Client: My target is replication protein RepA from a Thermococci archaeon: MKRRRAAPREIGEIKANDVRVRLIGVVISRTGDGDLIIDDGTGQARIVGDEIPEVPLKAVVKVIGRVVQEDPPEIYAEIVKDISNINREYYKKLVKLRREVGV

My starting minibinder is: MPKELKEDVKVLVELMKQMNATREEFDEFIEIAKKRVEILLKDPKEREEALKIVLEELKEAEEEQ

Backbone model:
């Protein structure tokens, strides 16, 4: 059975029906349990999981995972990748391209 | 192949590598590229030729990660 596609979301867009999402945000906190709190300018989400990598505060991370709860947003992470070194101008162009083609 | 399409592909290739794109993200980038070909080129033969080049470049970038 094919795994459901992770919906690209801003944190403030996470919907009641979302099952699997992809978020990008800045790490603003690391809890005592090792969870991350990320902020993408539209909201904050708690990232939980079995093996969350040690990323520094202010790192930009890509998170793919299952929505555990919508409010407050909590995501059980499948992938957490530190992408702080991405080309920010290219990322802005990608966002523009998505908008232009409607994906 | 139009200059603007070349720029689009360069952006997608570089981000795919930098993000260590998943299969799902790769599929999304493929769809973006296909739709950009349709927007930027109107002649079916030109579209087919450009799409072949674009898909090969994206697939090669996927294989390199």
């Amino acid at each position: 059975m094919k795994r459901r596609r992770a919906a690209p979301r801003e944190i403030g867009e996470i919907k009641a029906n979302d099952v699997r999402v992809r978020l990008i945000g800045v790490v603003i906190s690391r809890t005592g349990d090792g969870d991350l709190i990320i902020d993408d300018g539209t909201g904050q989400a708690r990232i939980v999981g079995d093996e969350i990598p040690e990323v520094p505060l202010k790192a930009v991370v890509k998170v793919i995972g299952r929505v555990v709860q919508e409010d407050p947003p909590e995501i059980y992470a499948e992938i957490v990748k530190d992408i702080s070194n991405i080309n920010r101008e290219y990322y802005k162009k990608l966002v523009k391209l998505r908008r232009e083609v409607g994906v | 192949m139009p200059k603007e399409l070349k720029e689009d592909v360069k952006v997608l290739v570089e981000l795919m590598k930098q993000m260590n794109a998943t299969r799902e993200e790769f599929d999304e980038f493929i769809e973006i590229a296909k739709k950009r070909v349709e927007i930027l080129l109107k002649d079916p033969k030109e579209r087919e030729e450009a799409l072949k080049i674009v898909l090969e470049e994206l697939k090669e970038a996927e294989e390199e990660q």

Consultant: All structures and outcomes here come from comparing computed models, not from measurements.

Client: The first mutant is D8I+L15W+N20D. In binder helix 1, D8 touches target L97 and L15 sits against target Y90, Y91 and L94; loop residue N20 grazes target K62 and K81. Do the predictions make it worth synthesizing for tighter binding?

Consultant: No, it is predicted to bind worse, so the starting design remains the baseline. I8 still meets target L97, and D20 gains a salt bridge to target K81 and a backbone hydrogen bond to K62. W15 reaches target I24 and I86 but leaves Y90. Its bulk may fit poorly, though the substitutions cannot be judged separately.

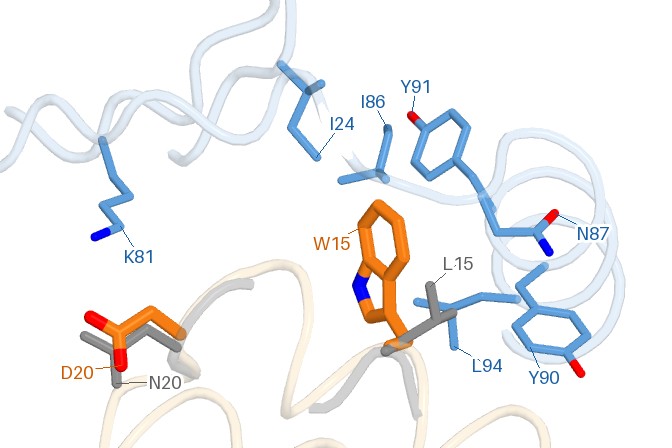
L15W and N20D near target I24, K81, I86 and Y90, with old side chains gray, new ones orange and target residues blue. In every panel, a dashed line is a polar contact in that particular model; the text follows the consensus of the predictions, so the two can differ.

Client: In binder helix 2, E25 forms salt bridges with target R22 and K62 and also leans on K62. Is E25D a gain, a loss or neutral?

Consultant: Neutral, by prediction, so E25 stays. The shorter aspartate gives up the packing but keeps the salt bridges, suggesting that charge matters more than length here.

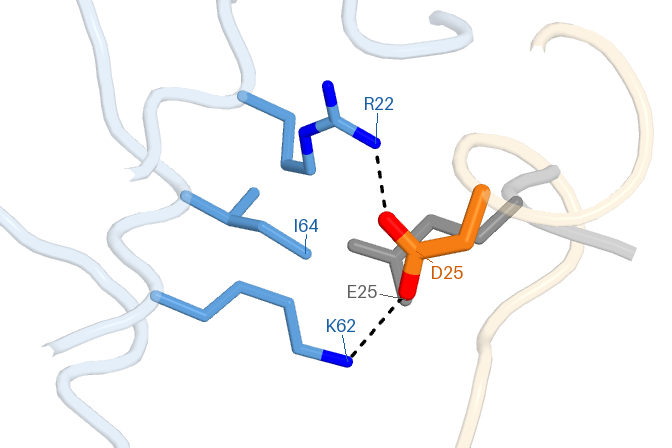
E25D beside target R22, K62 and I64.

Client: D27, on the same helix, only brushes target R5. Would D27E be expected to mature affinity?

Consultant: Yes, predicted affinity improves, and this becomes the baseline. E27 still only brushes target R5, while binder E25 now also rests against target R22. The contacts at position 27 do not explain the gain.

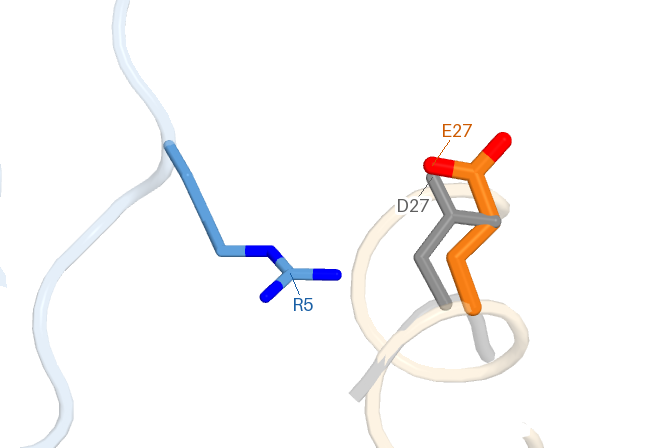
D27E beside target R5.

Client: Binder E25 now lies against target R22 and K62 and pairs with their charges. Does E25L damage the interface?

Consultant: Yes, modelled binding suffers badly. L25 hardly reaches target R22. Binder M19 also loses its backbone hydrogen bond to target K62, and binder E24 its salt bridge to target R20. Since aspartate is tolerated, the likely problem is leaving this basic patch without its acidic partner.

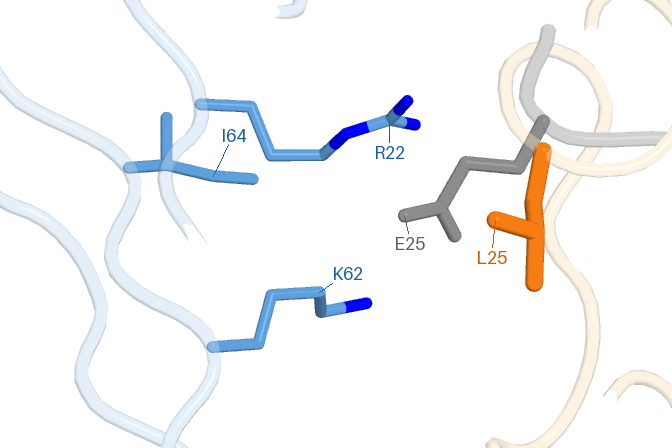
E25L beside target R22, K62 and I64.

Client: E60, in binder helix 3, has no lasting contact with the target. Is E60K predicted to be a better binder than the baseline?

Consultant: No, they are predicted to be on par, and E60 stays. K60 makes no lasting contact either, which probably explains why reversing the charge matters so little.

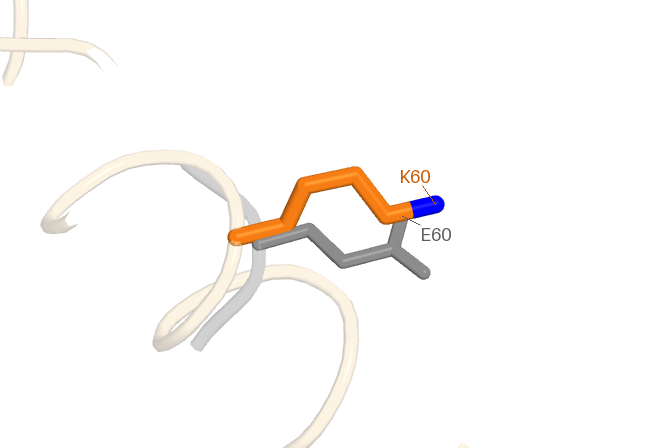
E60K, with no target residue close enough to draw.

Client: Binder L12 grazes target L94. Q18 touches target I86 and hydrogen-bonds to the N87 backbone, while E31 pairs with target R5 and touches V103. Is L12R+Q18H+E31D worth making?

Consultant: No, it is expected to bind far worse. It has no reliable modelled placement, so new contacts cannot be read. Arginine may put a charge beside a hydrophobic surface, and histidine may miss glutamine's hydrogen bond, but neither effect is isolated.

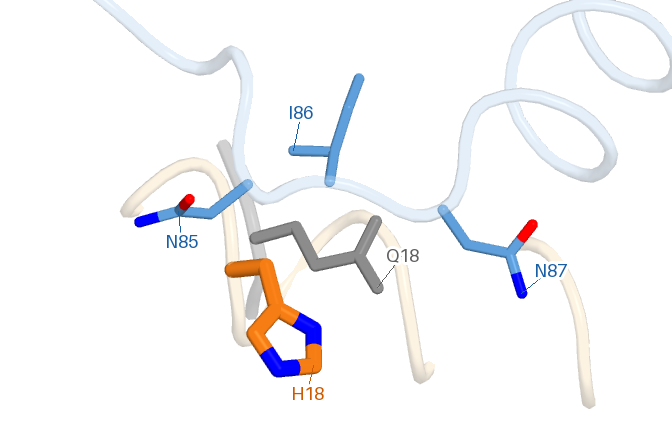
Q18H beside target N85, I86 and N87.

Client: How would you label E31F, which replaces that binder glutamate beside target R5 and V103: gain, loss or neutral?

Consultant: A predicted loss. F31 still touches target V103 but cannot form a salt bridge with R5, which is probably the main cost. Binder K35 also loses target V103, and binder R36 comes near the like-charged target K93.

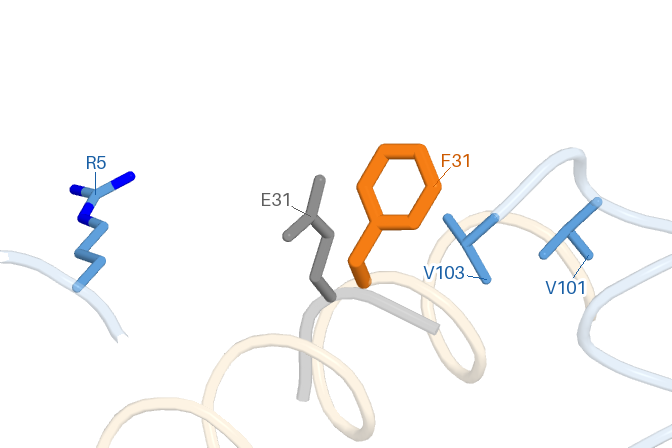
E31F beside target R5, V101 and V103.

Client: Along binder helix 2, F29 touches target L94, and I32 meets target R98, V101 and V103. R36 lies against target L97 and V101 and pairs with E100. Is F29P+I32S+R36T predicted to be affinity-maturing?

Consultant: No, computed affinity erodes sharply, and no dependable binding arrangement emerges. Proline can disrupt the helix, serine removes hydrophobic bulk, and threonine lacks arginine's reach and charge. Any of these could contribute.

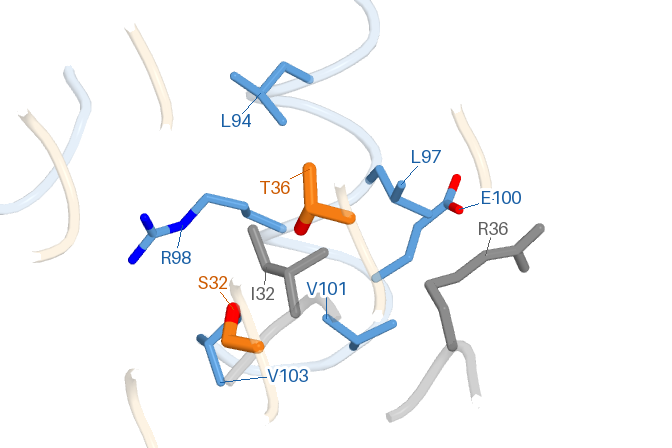
I32S and R36T near target L97, R98, E100, V101 and V103.

Client: Binder V11 contacts target Y90 and K93, and F29 contacts target L94. N20 now touches target K81 and makes a backbone hydrogen bond to K62. Does V11G+N20H+F29Y harm the interface?

Consultant: Yes, binding is predicted to suffer. G11 scarcely reaches target Y90, H20 keeps target K81 but loses the hydrogen bond, and Y29 stays on target L94. Glycine's missing side chain and poor helix preference are plausible causes, though the other substitutions may share the blame.

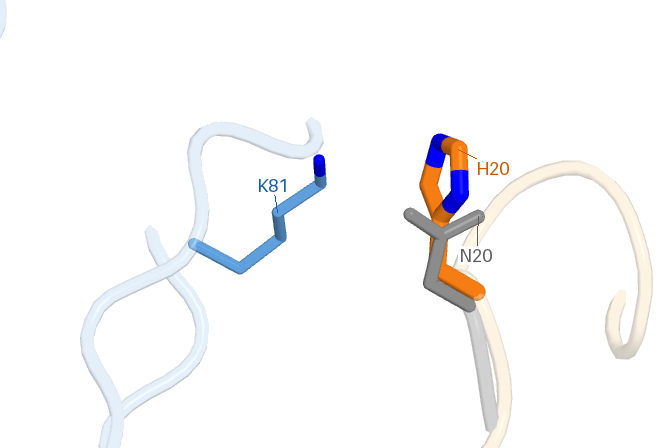
N20H beside target K81.

Client: Is V11I+A21M+F26Y predicted to bind better than the baseline? Binder V11 sits against target Y90 and K93, loop residue A21 skims target K62, and F26 in helix 2 makes no consistent contact.

Consultant: Yes, it is the better binder in the predictions and becomes the baseline. Each new residue keeps its predecessor's contact pattern, while binder E28 gains target P8 and binder I32 gains target L97. Isoleucine may fill the space by target Y90 better, but the credit belongs to the set.

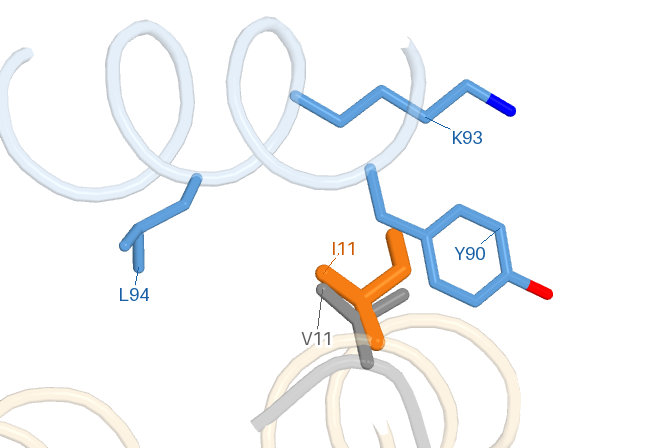
V11I beside target Y90, K93 and L94.

Client: M19 ends binder helix 1, touching target I86 and hydrogen-bonding through its backbone to target K62. Going by the predictions, should I synthesize M19P for tighter binding?

Consultant: No, predicted binding is far worse, with no trustworthy placement on the target. Proline removes the long hydrophobic side chain and probably distorts the backbone that meets target K62.

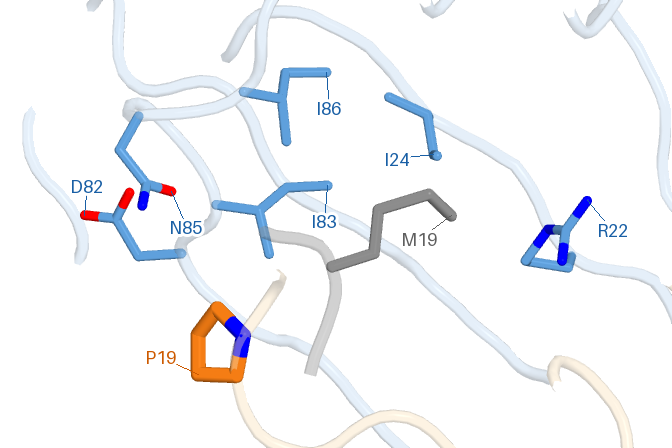
M19P laid onto the baseline's pose, near target R22, I24, I83 and I86.

Client: Binder K10 grazes target Y90, I30 has no stable target contact, and I39 rests on target V101. Is K10F+I30Y+I39K a gain, a loss or neutral?

Consultant: A predicted gain, carried forward as the baseline. F10 settles against target Y90, K39 hydrogen-bonds to the backbone of target E100, and Y30 still makes no stable contact. Binder M19 gains target Y91, though binder I32 loses target V101. The aromatic packing and the hydrogen bond may each help; their shares are unknown.

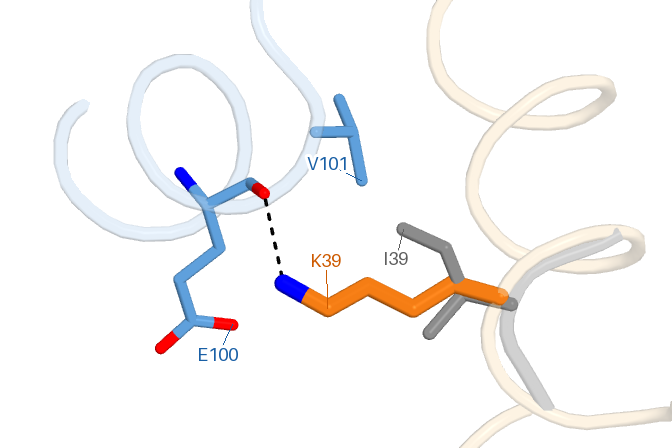
I39K beside target E100 and V101.

Client: Would E25G+F29W+K39Q be expected to mature affinity? Binder E25 pairs with target R22 and K62, F29 touches target L94, and K39 bonds to the target E100 backbone.

Consultant: No, expected affinity falls steeply. W29 and Q39 preserve those contacts, but G25 loses touch with the target, and binder E31 loses its salt bridge to target R5. The missing acid at 25 is the likeliest cause, given E25L, although it is not isolated here.

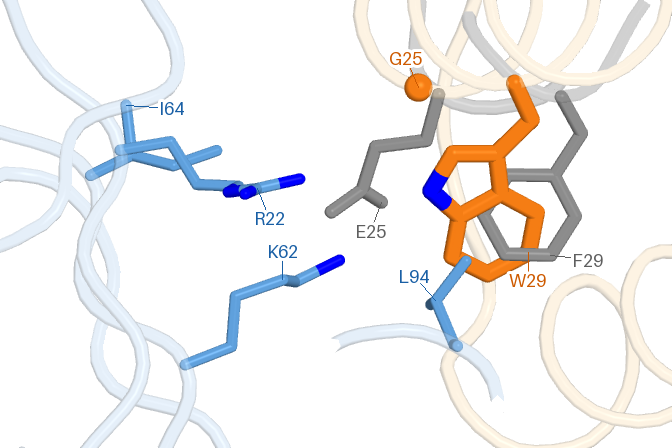
E25G and F29W near target R22, K62, I64 and L94.

Client: Binder L15 nestles among target I86, Y90, Y91 and L94. Does L15W alone damage the interface?

Consultant: Yes, severely in the model, which finds no convincing bound position. Tryptophan is probably too large for this hydrophobic site. It does find a place in D8I+L15W+N20D, but that mutant also fares worse than its baseline.

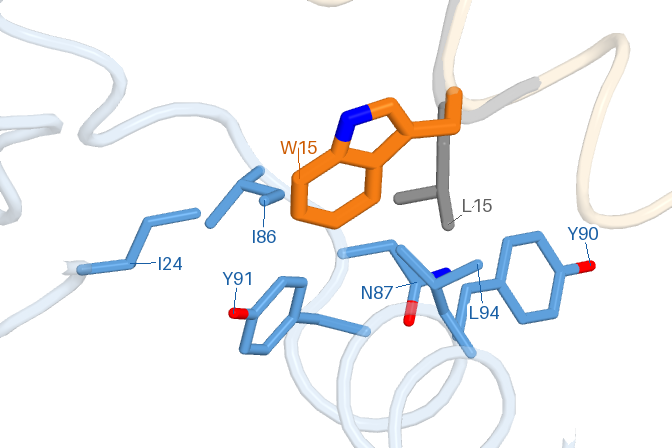
L15W laid onto the baseline's pose, near target I86, Y90, Y91 and L94.

Client: Its binder neighbour E14 lies against target Y90. Is E14W expected to bind better than the baseline?

Consultant: No, it is predicted to be a much poorer binder, and its placement is uncertain. A large ring might crowd target Y90, already surrounded by binder F10, I11 and L15, but no contacts confirm that.

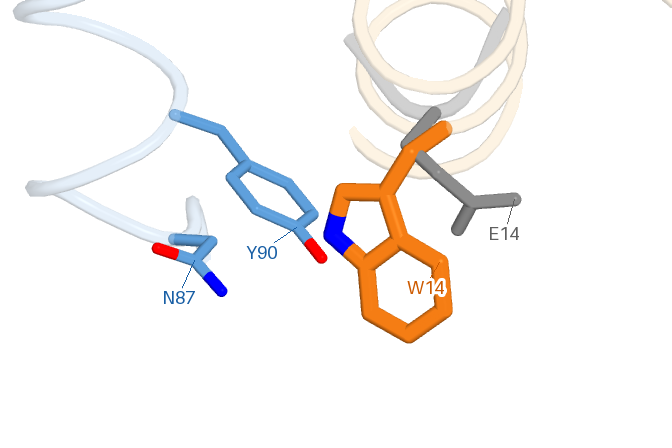
E14W beside target N87 and Y90.

Client: Binder I32 now touches target L97, R98 and V103. Is I32V worth synthesizing?

Consultant: Probably not; computed binding looks unchanged, so I32 stays. V32 keeps those partners and adds target V101, while binder R36 loses its salt bridge to target E100. A smaller branched hydrophobic residue apparently serves about as well.

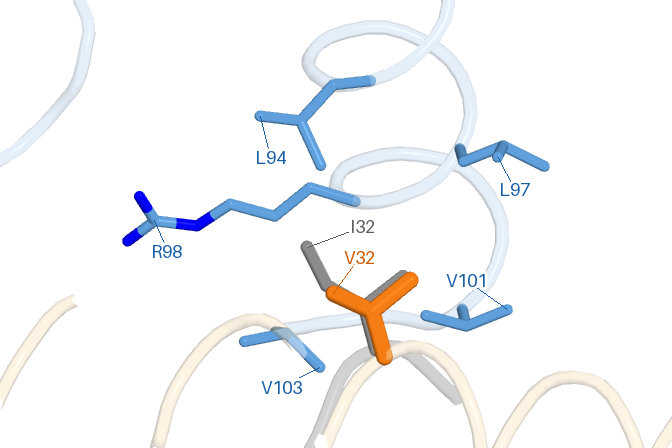
I32V beside target L97, R98, V101 and V103.

Client: Binder Q18 meets target I86 and the N87 backbone, E24 pairs with target R20, and K39 bonds to the target E100 backbone. Is Q18E+E24D+K39R a gain, a loss or neutral?

Consultant: A loss, as modelled. E18 and R39 retain those contacts, and R39 adds target V101. D24 switches from target R20 to R5, while binder E31 loses its own salt bridge to target R5. That rearrangement may be the cost, though no substitution can be singled out.

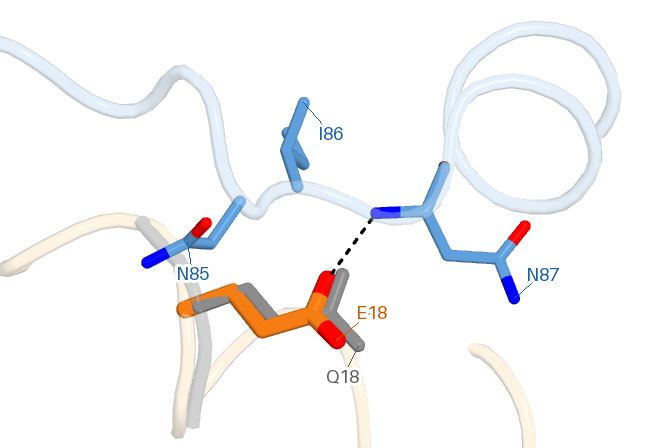
Q18E beside target N85, I86 and N87.

Client: In the baseline, binder E31 pairs with target R5 and touches V103. Would E31D alone be expected to mature affinity?

Consultant: No, predicted affinity stays flat, and E31 is kept. D31 loses target V103 but holds the salt bridge to target R5, which binder E27 now joins. Alongside E31F, this suggests that charge matters most here, and that the other substitutions probably drive the decline in L12R+Q18H+E31D.

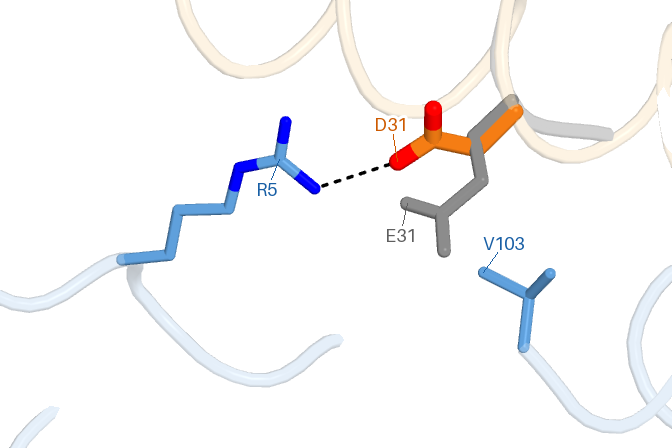
E31D beside target R5 and V103.

Client: Which design is best overall?

Consultant: The one carrying K10F+V11I+A21M+F26Y+D27E+I30Y+I39K. Its interface is confidently modelled, and it is predicted to bind far better than the start.

Its sequence is: MPKELKEDVFILVELMKQMNMTREEYEEFYEIAKKRVEKLLKDPKEREEALKIVLEELKEAEEEQ

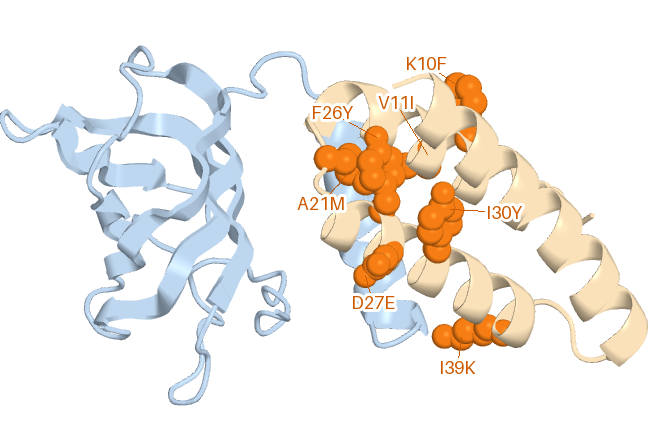
The final complex, with the target pale blue, the binder pale orange and side chains that differ from the start as orange spheres.

Client: What does this target want from a binder?

Consultant: The predictions favor closely fitted hydrophobic packing bordered by acids. On binder helix 1, that means F10, I11, L15 and M19 against the target surface around I86, Y90, Y91 and L94. Binder Q18 hydrogen-bonds to the target N87 backbone, and the binder backbone at 19 and 20 meets target K62.

On binder helix 2, they favor an acid at 25 for target R22 and K62, and another at 31 for target R5; glutamate or aspartate serves at either. Binder E24 and E28 add salt bridges to nearby target arginines. F29 covers target L94, and isoleucine or valine at 32 suits target L97 and V103. Binder R36 and K39 engage target E100, although their individual value is untested.

They disfavor removing the charge at binder 25 or 31, tryptophan at 14 or 15, and proline at 19. The combined mutants also suggest avoiding proline within helix 2, and glycine or small polar residues where the binder packs against the target.